# Editing a minibinder against a plant C2 domain-containing protein

The target is a C2 domain-containing protein from the flowering-plant group Mesangiospermae, possibly just one domain of it: MSSPTRTPPSLGGRSPMSMMENLLGLLRIRVKRGVNLAVRDVRSSDPYVVVKMAKQKLKTRVIKKDVNPEWNEDLTLSVSDPSIPVKLTVYDHDTFSKDDKMGDAEFDIKPFIEALKMNLQGLPSGTVITRVQPSRQNCLVEESCVIWSEDRVVQDMCLRLRNVECGEVEIQLQWINLPGSKGL

The starting design is a 67-residue minibinder: QSFKDKLTSENRAIFNLLAEAYKEYAEKGLFEEKFEEFYNATAEYFEEEGIDKDELLKEIEKYVKEQ

A model of the two together, with the target as the first chain:
Amino acid sequence: MSSPTRTPPSLGGRSPMSMMENLLGLLRIRVKRGVNLAVRDVRSSDPYVVVKMAKQKLKTRVIKKDVNPEWNEDLTLSVSDPSIPVKLTVYDHDTFSKDDKMGDAEFDIKPFIEALKMNLQGLPSGTVITRVQPSRQNCLVEESCVIWSEDRVVQDMCLRLRNVECGEVEIQLQWINLPGSKGL
Amino acid sequence: QSFKDKLTSENRAIFNLLAEAYKEYAEKGLFEEKFEEFYNATAEYFEEEGIDKDELLKEIEKYVKEQ
Repeated sequence: MSSPTRTPPSLGGRSPMSMMENLLGLLRIRVKRGVNLAVRDVRSSDPYVVVKMAKQKLKTRVIKKDVNPEWNEDLTLSVSDPSIPVKLTVYDHDTFSKDDKMGDAEFDIKPFIEALKMNLQGLPSGTVITRVQPSRQNCLVEESCVIWSEDRVVQDMCLRLRNVECGEVEIQLQWINLPGSKGL
Repeated sequence: QSFKDKLTSENRAIFNLLAEAYKEYAEKGLFEEKFEEFYNATAEYFEEEGIDKDELLKEIEKYVKEQ
């Protein structure tokens, strides 16, 4: 403890932590790969992905000189309000100058969360629970299905990057239940 | 920072939640019971990575102090 004499007394639980009371669980976002990402440094780029949701900000490692990077890296968010969109931005890392943006996207996790709330069991692996269509209001390149696979719900997404001349990012959503949380 | 880098992505998320709860507890002197409940409920996940409860608490305190 940075302040042993300030160890709070046992307060009897009068005011529980709001964070745990509203916490639904953890969203694992596998950032799989970028596809045909924009060039920002001579003939290539050193891309990494930043994911934001509410006040949370997470980033992948940098992959040098690759406009088709395969990160396959998990970024895990805590989720209390599923109505908040997840924002994704790709950057070009530069050691000696400010990192340039290589486009951005956002996605809605509500269809994924609603599928989880169905609490389906005993379905064959590969069963489609719901389908999310590309539209002018989202960044989906193609239909994204929420699927029951290997005793869990997953959703793959291919996101078209905005504010850039080209590029897509492929991700997969998974859910992790957490003891001590409100749950779904 | 180097401690968090050794964690799985899930345990980094849990650690961040613990750190936020600890900071509120330390700054306001309230909610000790709920911090302890969450800390105890999640300690097993860290033990699976070879981090015991005492080490976890020390790292939470260190991280919050450095913020």

The target site combines a strand surface (Leu26, Arg28, Asp74, Thr76, Ser78, Ile176), a methionine-rich stretch (Met17, Met19, Met20) and the loop residues Leu23, Leu178 and Pro179. The binder meets it mainly through helices 2 and 3.

All structures and binding effects here come from computation, not experiment. Each design edits the binder and is compared with the working design, the best so far.

## Design 1: E33N

Binder Glu33, in helix 3, makes no steady contact with the target. What happens when it becomes a neutral asparagine?

Prediction: The edit is predicted to impair binding and is dropped. Asn33 only grazes target Met17, and the pose shifts. Contacts explain little here, though asparagine's weak preference for helices may contribute.

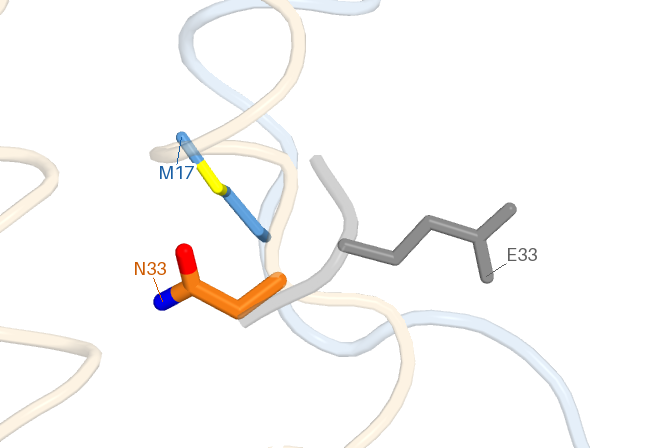
E33N near target Met17, with the old binder overlaid on the new pose; in close-ups, the old side chain is gray, the new one orange and target residues blue. The close-ups each come from a single predicted structure, whose polar contacts are dashed; the text counts only contacts that most of the models share.

## Design 2: E33K

Does reversing the charge of the same non-contacting Glu33 matter?

Prediction: Lysine is predicted to be tolerated, with no gain, so Glu33 stays. The pose shifts, but Lys33 finds no steady partner. Since both helix-friendly residues serve, the setback with asparagine probably does not come from losing negative charge.

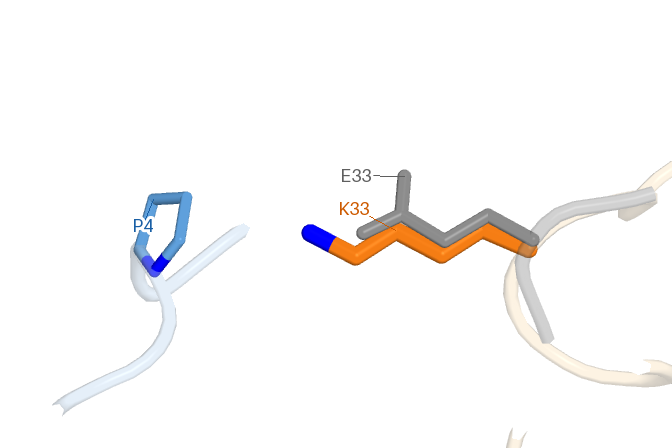
E33K near target Pro4, with the old binder overlaid on the new pose.

## Design 3: F38L

Binder Phe38, in helix 3, rests against target Met20 and Leu178. Can a smaller hydrophobic residue do the same job?

Prediction: Leucine is predicted to be damaging and is not kept. It holds Met20 but loses Leu178 as the pose moves. The broader ring seems necessary to span both partners.

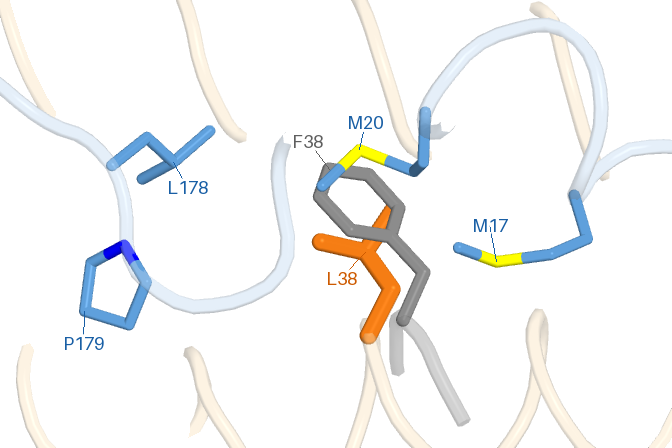
F38L with target Met17, Met20, Leu178 and Pro179.

## Design 4: A13F

Binder Ala13, in helix 2, sits against target Leu26 and Thr76. What does a large aromatic side chain do here?

Prediction: It is predicted to impair binding severely, and Ala13 stays. The binder can no longer be placed with confidence. The helix probably lies too close to the target's strands to admit a ring.

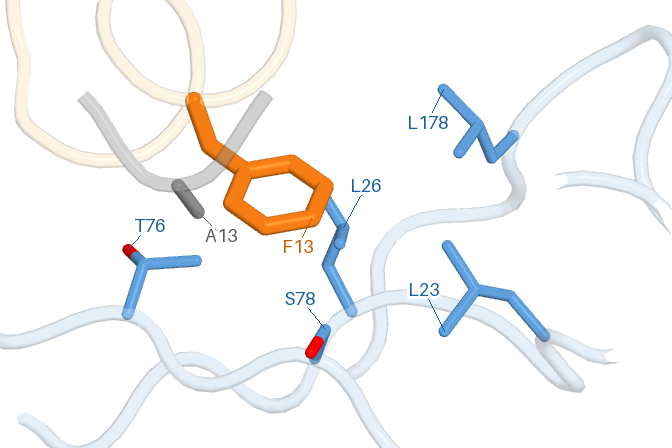
A13F with target Leu23, Leu26, Thr76, Ser78 and Leu178.

## Design 5: G29R

Binder Gly29 lies in a loop, with no steady target contact. How does a long, positive arginine fare?

Prediction: The edit is predicted to be damaging and is discarded. Arg29 gains no steady partner, although binder Phe31 now touches target Pro8. The contacts do not explain the loss; the loop may need backbone angles that glycine adopts more easily.

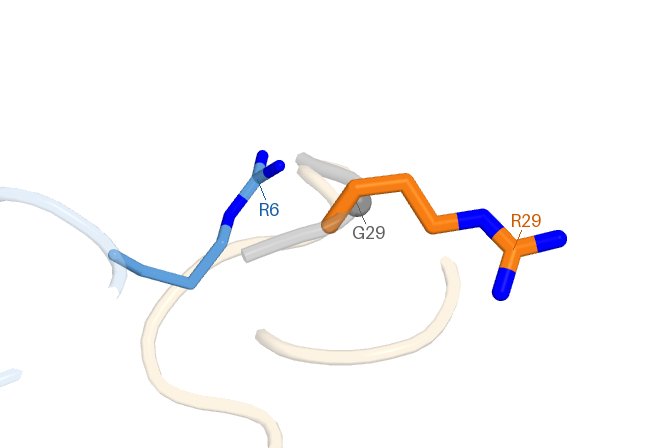
G29R near target Arg6, with the old binder overlaid on the new pose.

## Design 6: E10D

Binder Glu10, in helix 2, forms a salt bridge with target Arg28 and touches Ile176, while lying near the like charge of Asp74. What follows from shortening it by one carbon?

Prediction: E10D is predicted to improve binding and joins the working design. Asp10 keeps both the salt bridge and the Ile176 contact, adds a hydrogen bond to target Thr76, and is no longer close to Asp74. The shorter side chain appears to place its carboxylate where it can serve two polar partners.

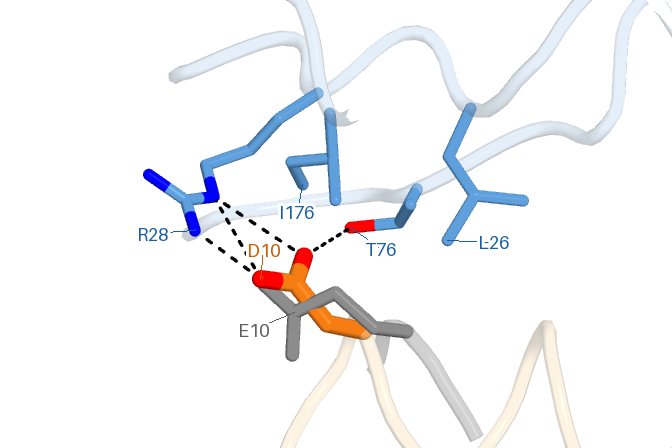
E10D with target Leu26, Arg28, Thr76 and Ile176.

## Design 7: I14S

In the working design, Ile14 of helix 2 nestles against target Leu26 and Leu178. What is the effect of a small, polar serine?

Prediction: Serine is predicted to impair binding, so Ile14 remains. The pose shifts, and Ser14 only brushes the two leucines. It probably leaves uncovered a nonpolar patch that isoleucine buries.

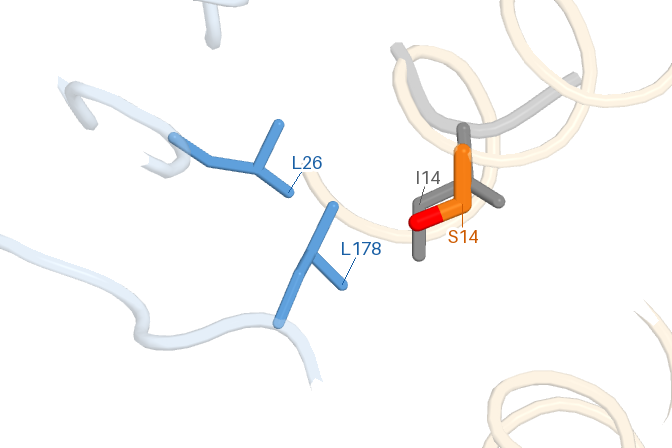
I14S with target Leu26 and Leu178.

## Design 8: F38L

Binder Phe38 still touches target Met20 and Leu178. How does leucine fare with Asp10 in place?

Prediction: The edit is again predicted to be damaging and is left out. Leu38 keeps only Met20, and binder Tyr45 also loses target Pro179. Losing Leu178 in both backgrounds suggests that the ring helps hold helix 3 against this target loop.

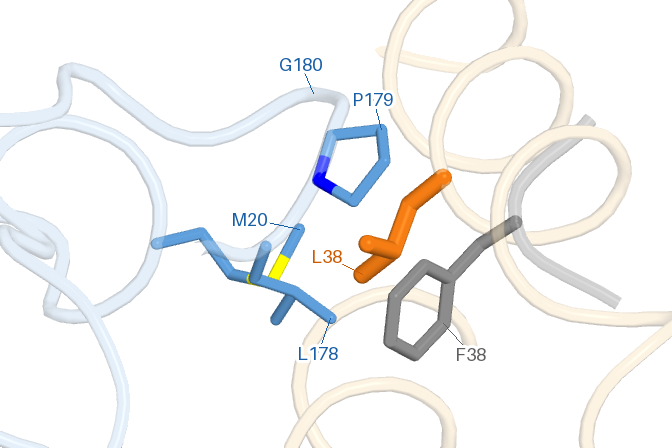
F38L with target Met20, Leu178, Pro179 and Gly180.

## Design 9: Y25A

Binder Tyr25, in helix 2, has no steady target contact. What comes of trimming it to alanine?

Prediction: Y25A is predicted to be advantageous, and the working design now carries E10D+Y25A. Ala25 makes no steady contact either, so direct interactions do not explain the gain. The pose shifts, and removing the ring may let the binder settle differently.

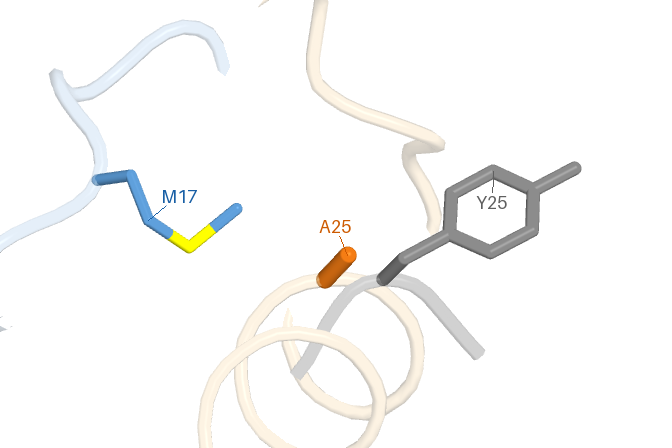
Y25A near target Met17.

## Design 10: D10E

Binder Asp10 pairs with target Arg28, hydrogen-bonds to Thr76 and touches Ile176. Does its length matter now that Ala25 is present?

Prediction: Returning to glutamate is predicted to impair binding, so Asp10 stays. Arg28 and Ile176 remain engaged, but the Thr76 hydrogen bond disappears. The pose shifts and binder Glu20 reaches target Met19, without offsetting the loss. This supports the idea that carboxylate placement matters as well as charge.

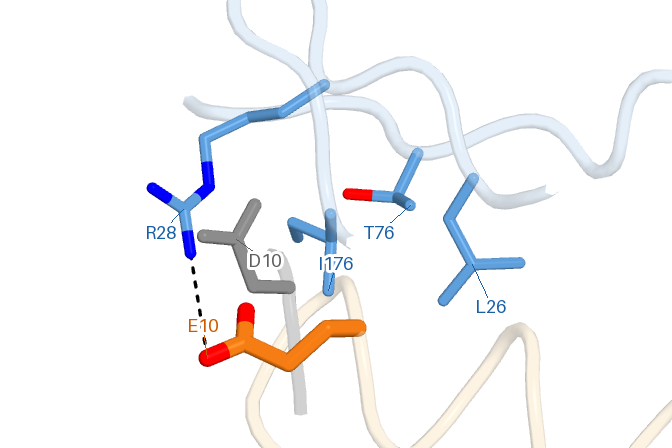
D10E with target Leu26, Arg28, Thr76 and Ile176.

## Design 11: D10G

What if binder Asp10, with its links to target Arg28, Thr76 and Ile176, loses its side chain altogether?

Prediction: Glycine is predicted to be highly damaging and is rejected. The salt bridge and hydrogen bond vanish, leaving faint contact with target Leu26, Thr76 and Ile176. Binder Glu20 again meets target Met19 in a shifted pose. The larger loss than with glutamate suggests that the salt bridge matters, though glycine may also loosen the helix.

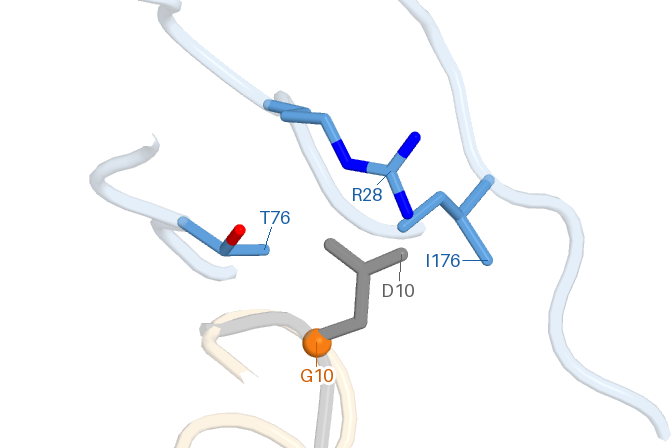
D10G with target Arg28, Thr76 and Ile176.

## Design 12: A25R

Binder Ala25 has no steady partner on the target. What does a long, charged side chain change?

Prediction: Arginine is predicted to be tolerated without benefit, and Ala25 is retained. Arg25 makes no steady contact, though the pose shifts and binder Leu17 picks up target Met20. The earlier gain therefore seems to reflect removing tyrosine more than any need for a small residue.

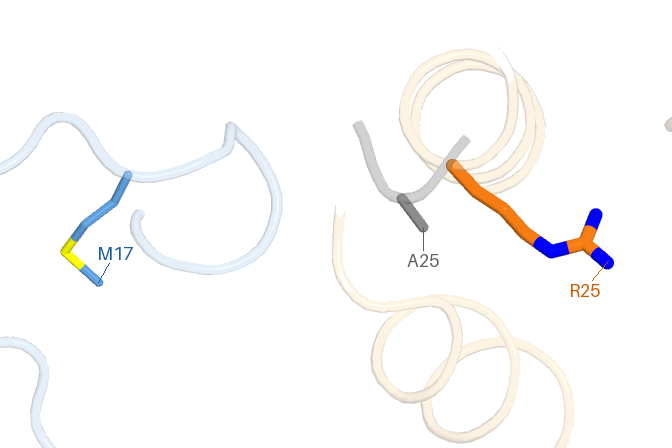
A25R near target Met17.

## Design 13: A13G

The methyl group of binder Ala13 touches target Leu26 and Thr76. Can the interface do without it?

Prediction: Its removal is predicted to impair binding greatly, so alanine stays. No reliable pose emerges. Glycine probably gives up both snug packing and helix stability. Together with A13F, this points to a narrow size preference.

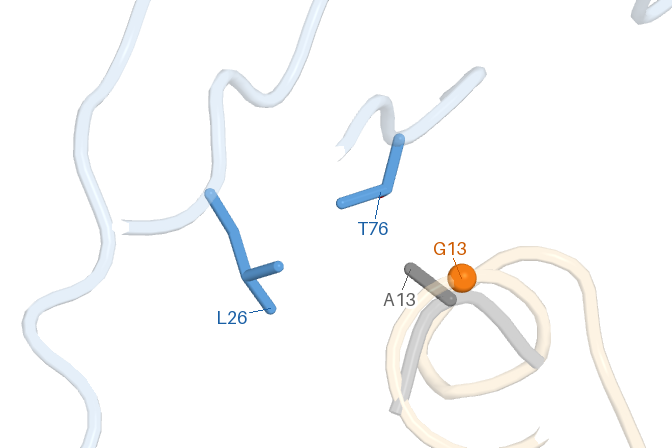
A13G with target Leu26 and Thr76, the variant overlaid on the earlier design's pose.

## Design 14: Y45M

Binder Tyr45, in helix 3, now lies against target Pro179. How does flexible methionine compare with the ring?

Prediction: Binding is predicted to be essentially unchanged, and Tyr45 is kept. Met45 maintains the Pro179 contact in a shifted pose. Nonpolar surface seems sufficient here, with no evident need for the ring or its hydroxyl.

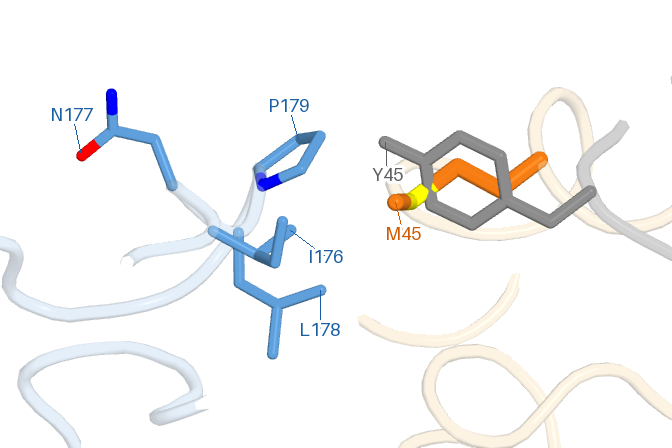
Y45M with target Ile176, Asn177, Leu178 and Pro179.

## Design 15: F35Y

Binder Phe35, in helix 3, only skims target Met17. What does adding a hydroxyl do?

Prediction: Tyrosine is predicted to be tolerated but no better, so Phe35 remains. As the pose shifts, Tyr35 meets target Met20, binder Glu24 reaches target Ser15, and binder Phe38 adds target Leu23. Extra contacts evidently need not improve predicted binding.

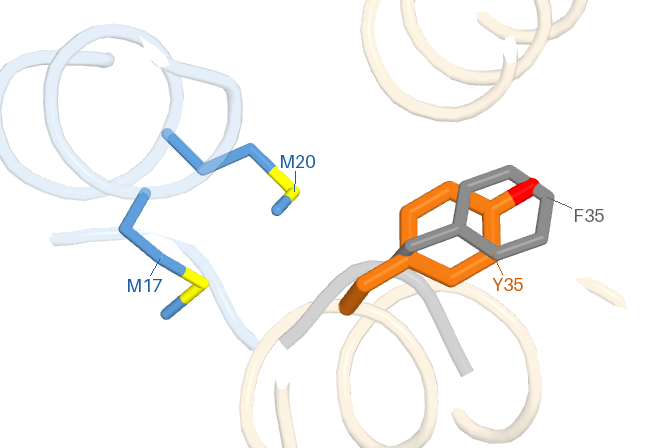
F35Y with target Met17 and Met20.

## Design 16: S9Y

Binder Ser9, in helix 2, touches target Asp74 and hydrogen-bonds to Thr76. Can tyrosine, with its hydroxyl on a large ring, substitute?

Prediction: The edit is predicted to be severely damaging and is not adopted. Tyr9 lies against target Asp74 and Leu75 and hydrogen-bonds to the Lys59 backbone, but the Thr76 bond is gone and the pose shifts. The ring probably displaces the helix from its close fit on the strand.

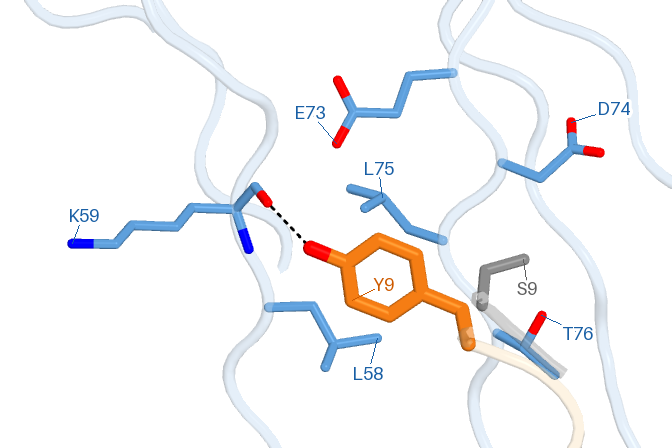
S9Y with target Leu58, Lys59, Glu73, Asp74, Leu75 and Thr76.

## Design 17: F35S

Given how lightly binder Phe35 touches target Met17, can serine take its place?

Prediction: Serine is predicted to impair binding and is set aside. Ser35 has no steady target contact, and the pose shifts. So faint a lost contact hardly explains the result. Since tyrosine serves too, a ring here may support the binder's own packing.

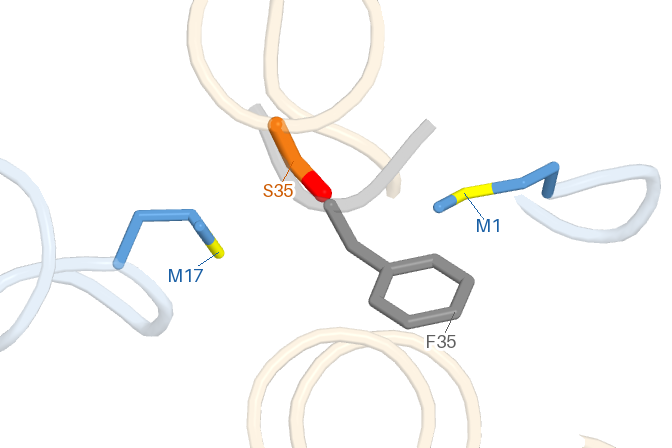
F35S with target Met1 and Met17.

## The final design

The best design carries E10D+Y25A. It is predicted to bind far better than the start, and its interface is modelled with confidence.

Final sequence: QSFKDKLTSDNRAIFNLLAEAYKEAAEKGLFEEKFEEFYNATAEYFEEEGIDKDELLKEIEKYVKEQ

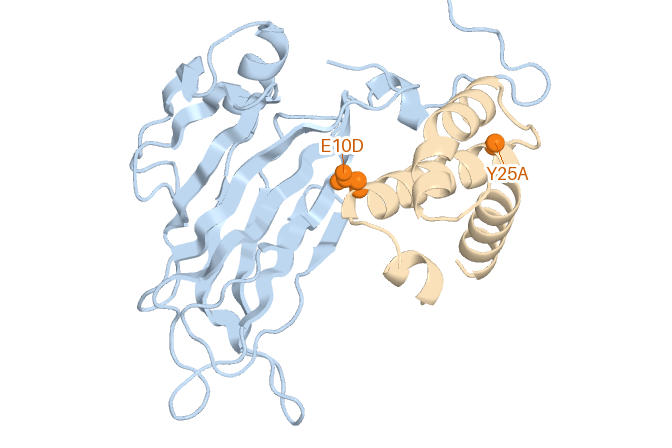
The final complex, with the target pale blue, the binder pale orange and the side chains that differ from the start as orange spheres.

## What this target wants from a binder

The predictions favor a close fit of helix 2 on the target's strands. Binder position 10 does best with aspartate, which reaches both target Arg28 and Thr76; glutamate is less suitable, and glycine much less. Serine at binder position 9 supplies another hydrogen bond to Thr76, while alanine at 13 fits against Leu26 and Thr76. Bulky rings at 9 or 13 and glycine at 13 are strongly disfavored.

Around this center, the predictions favor hydrophobic cover: binder Ile14 on target Leu26 and Leu178, binder Phe38 spanning target Met20 and Leu178, and tyrosine or methionine at 45 on target Pro179. Serine at 14 and leucine at 38 give up part of that cover. Binder Leu17 and Ala21 also meet the methionine-rich stretch, but are untested.

Positions with little or no target contact matter too, for less certain reasons. The predictions favor alanine or arginine over tyrosine at binder position 25, glycine over arginine at 29, glutamate or lysine over asparagine at 33, and an aromatic ring over serine at 35.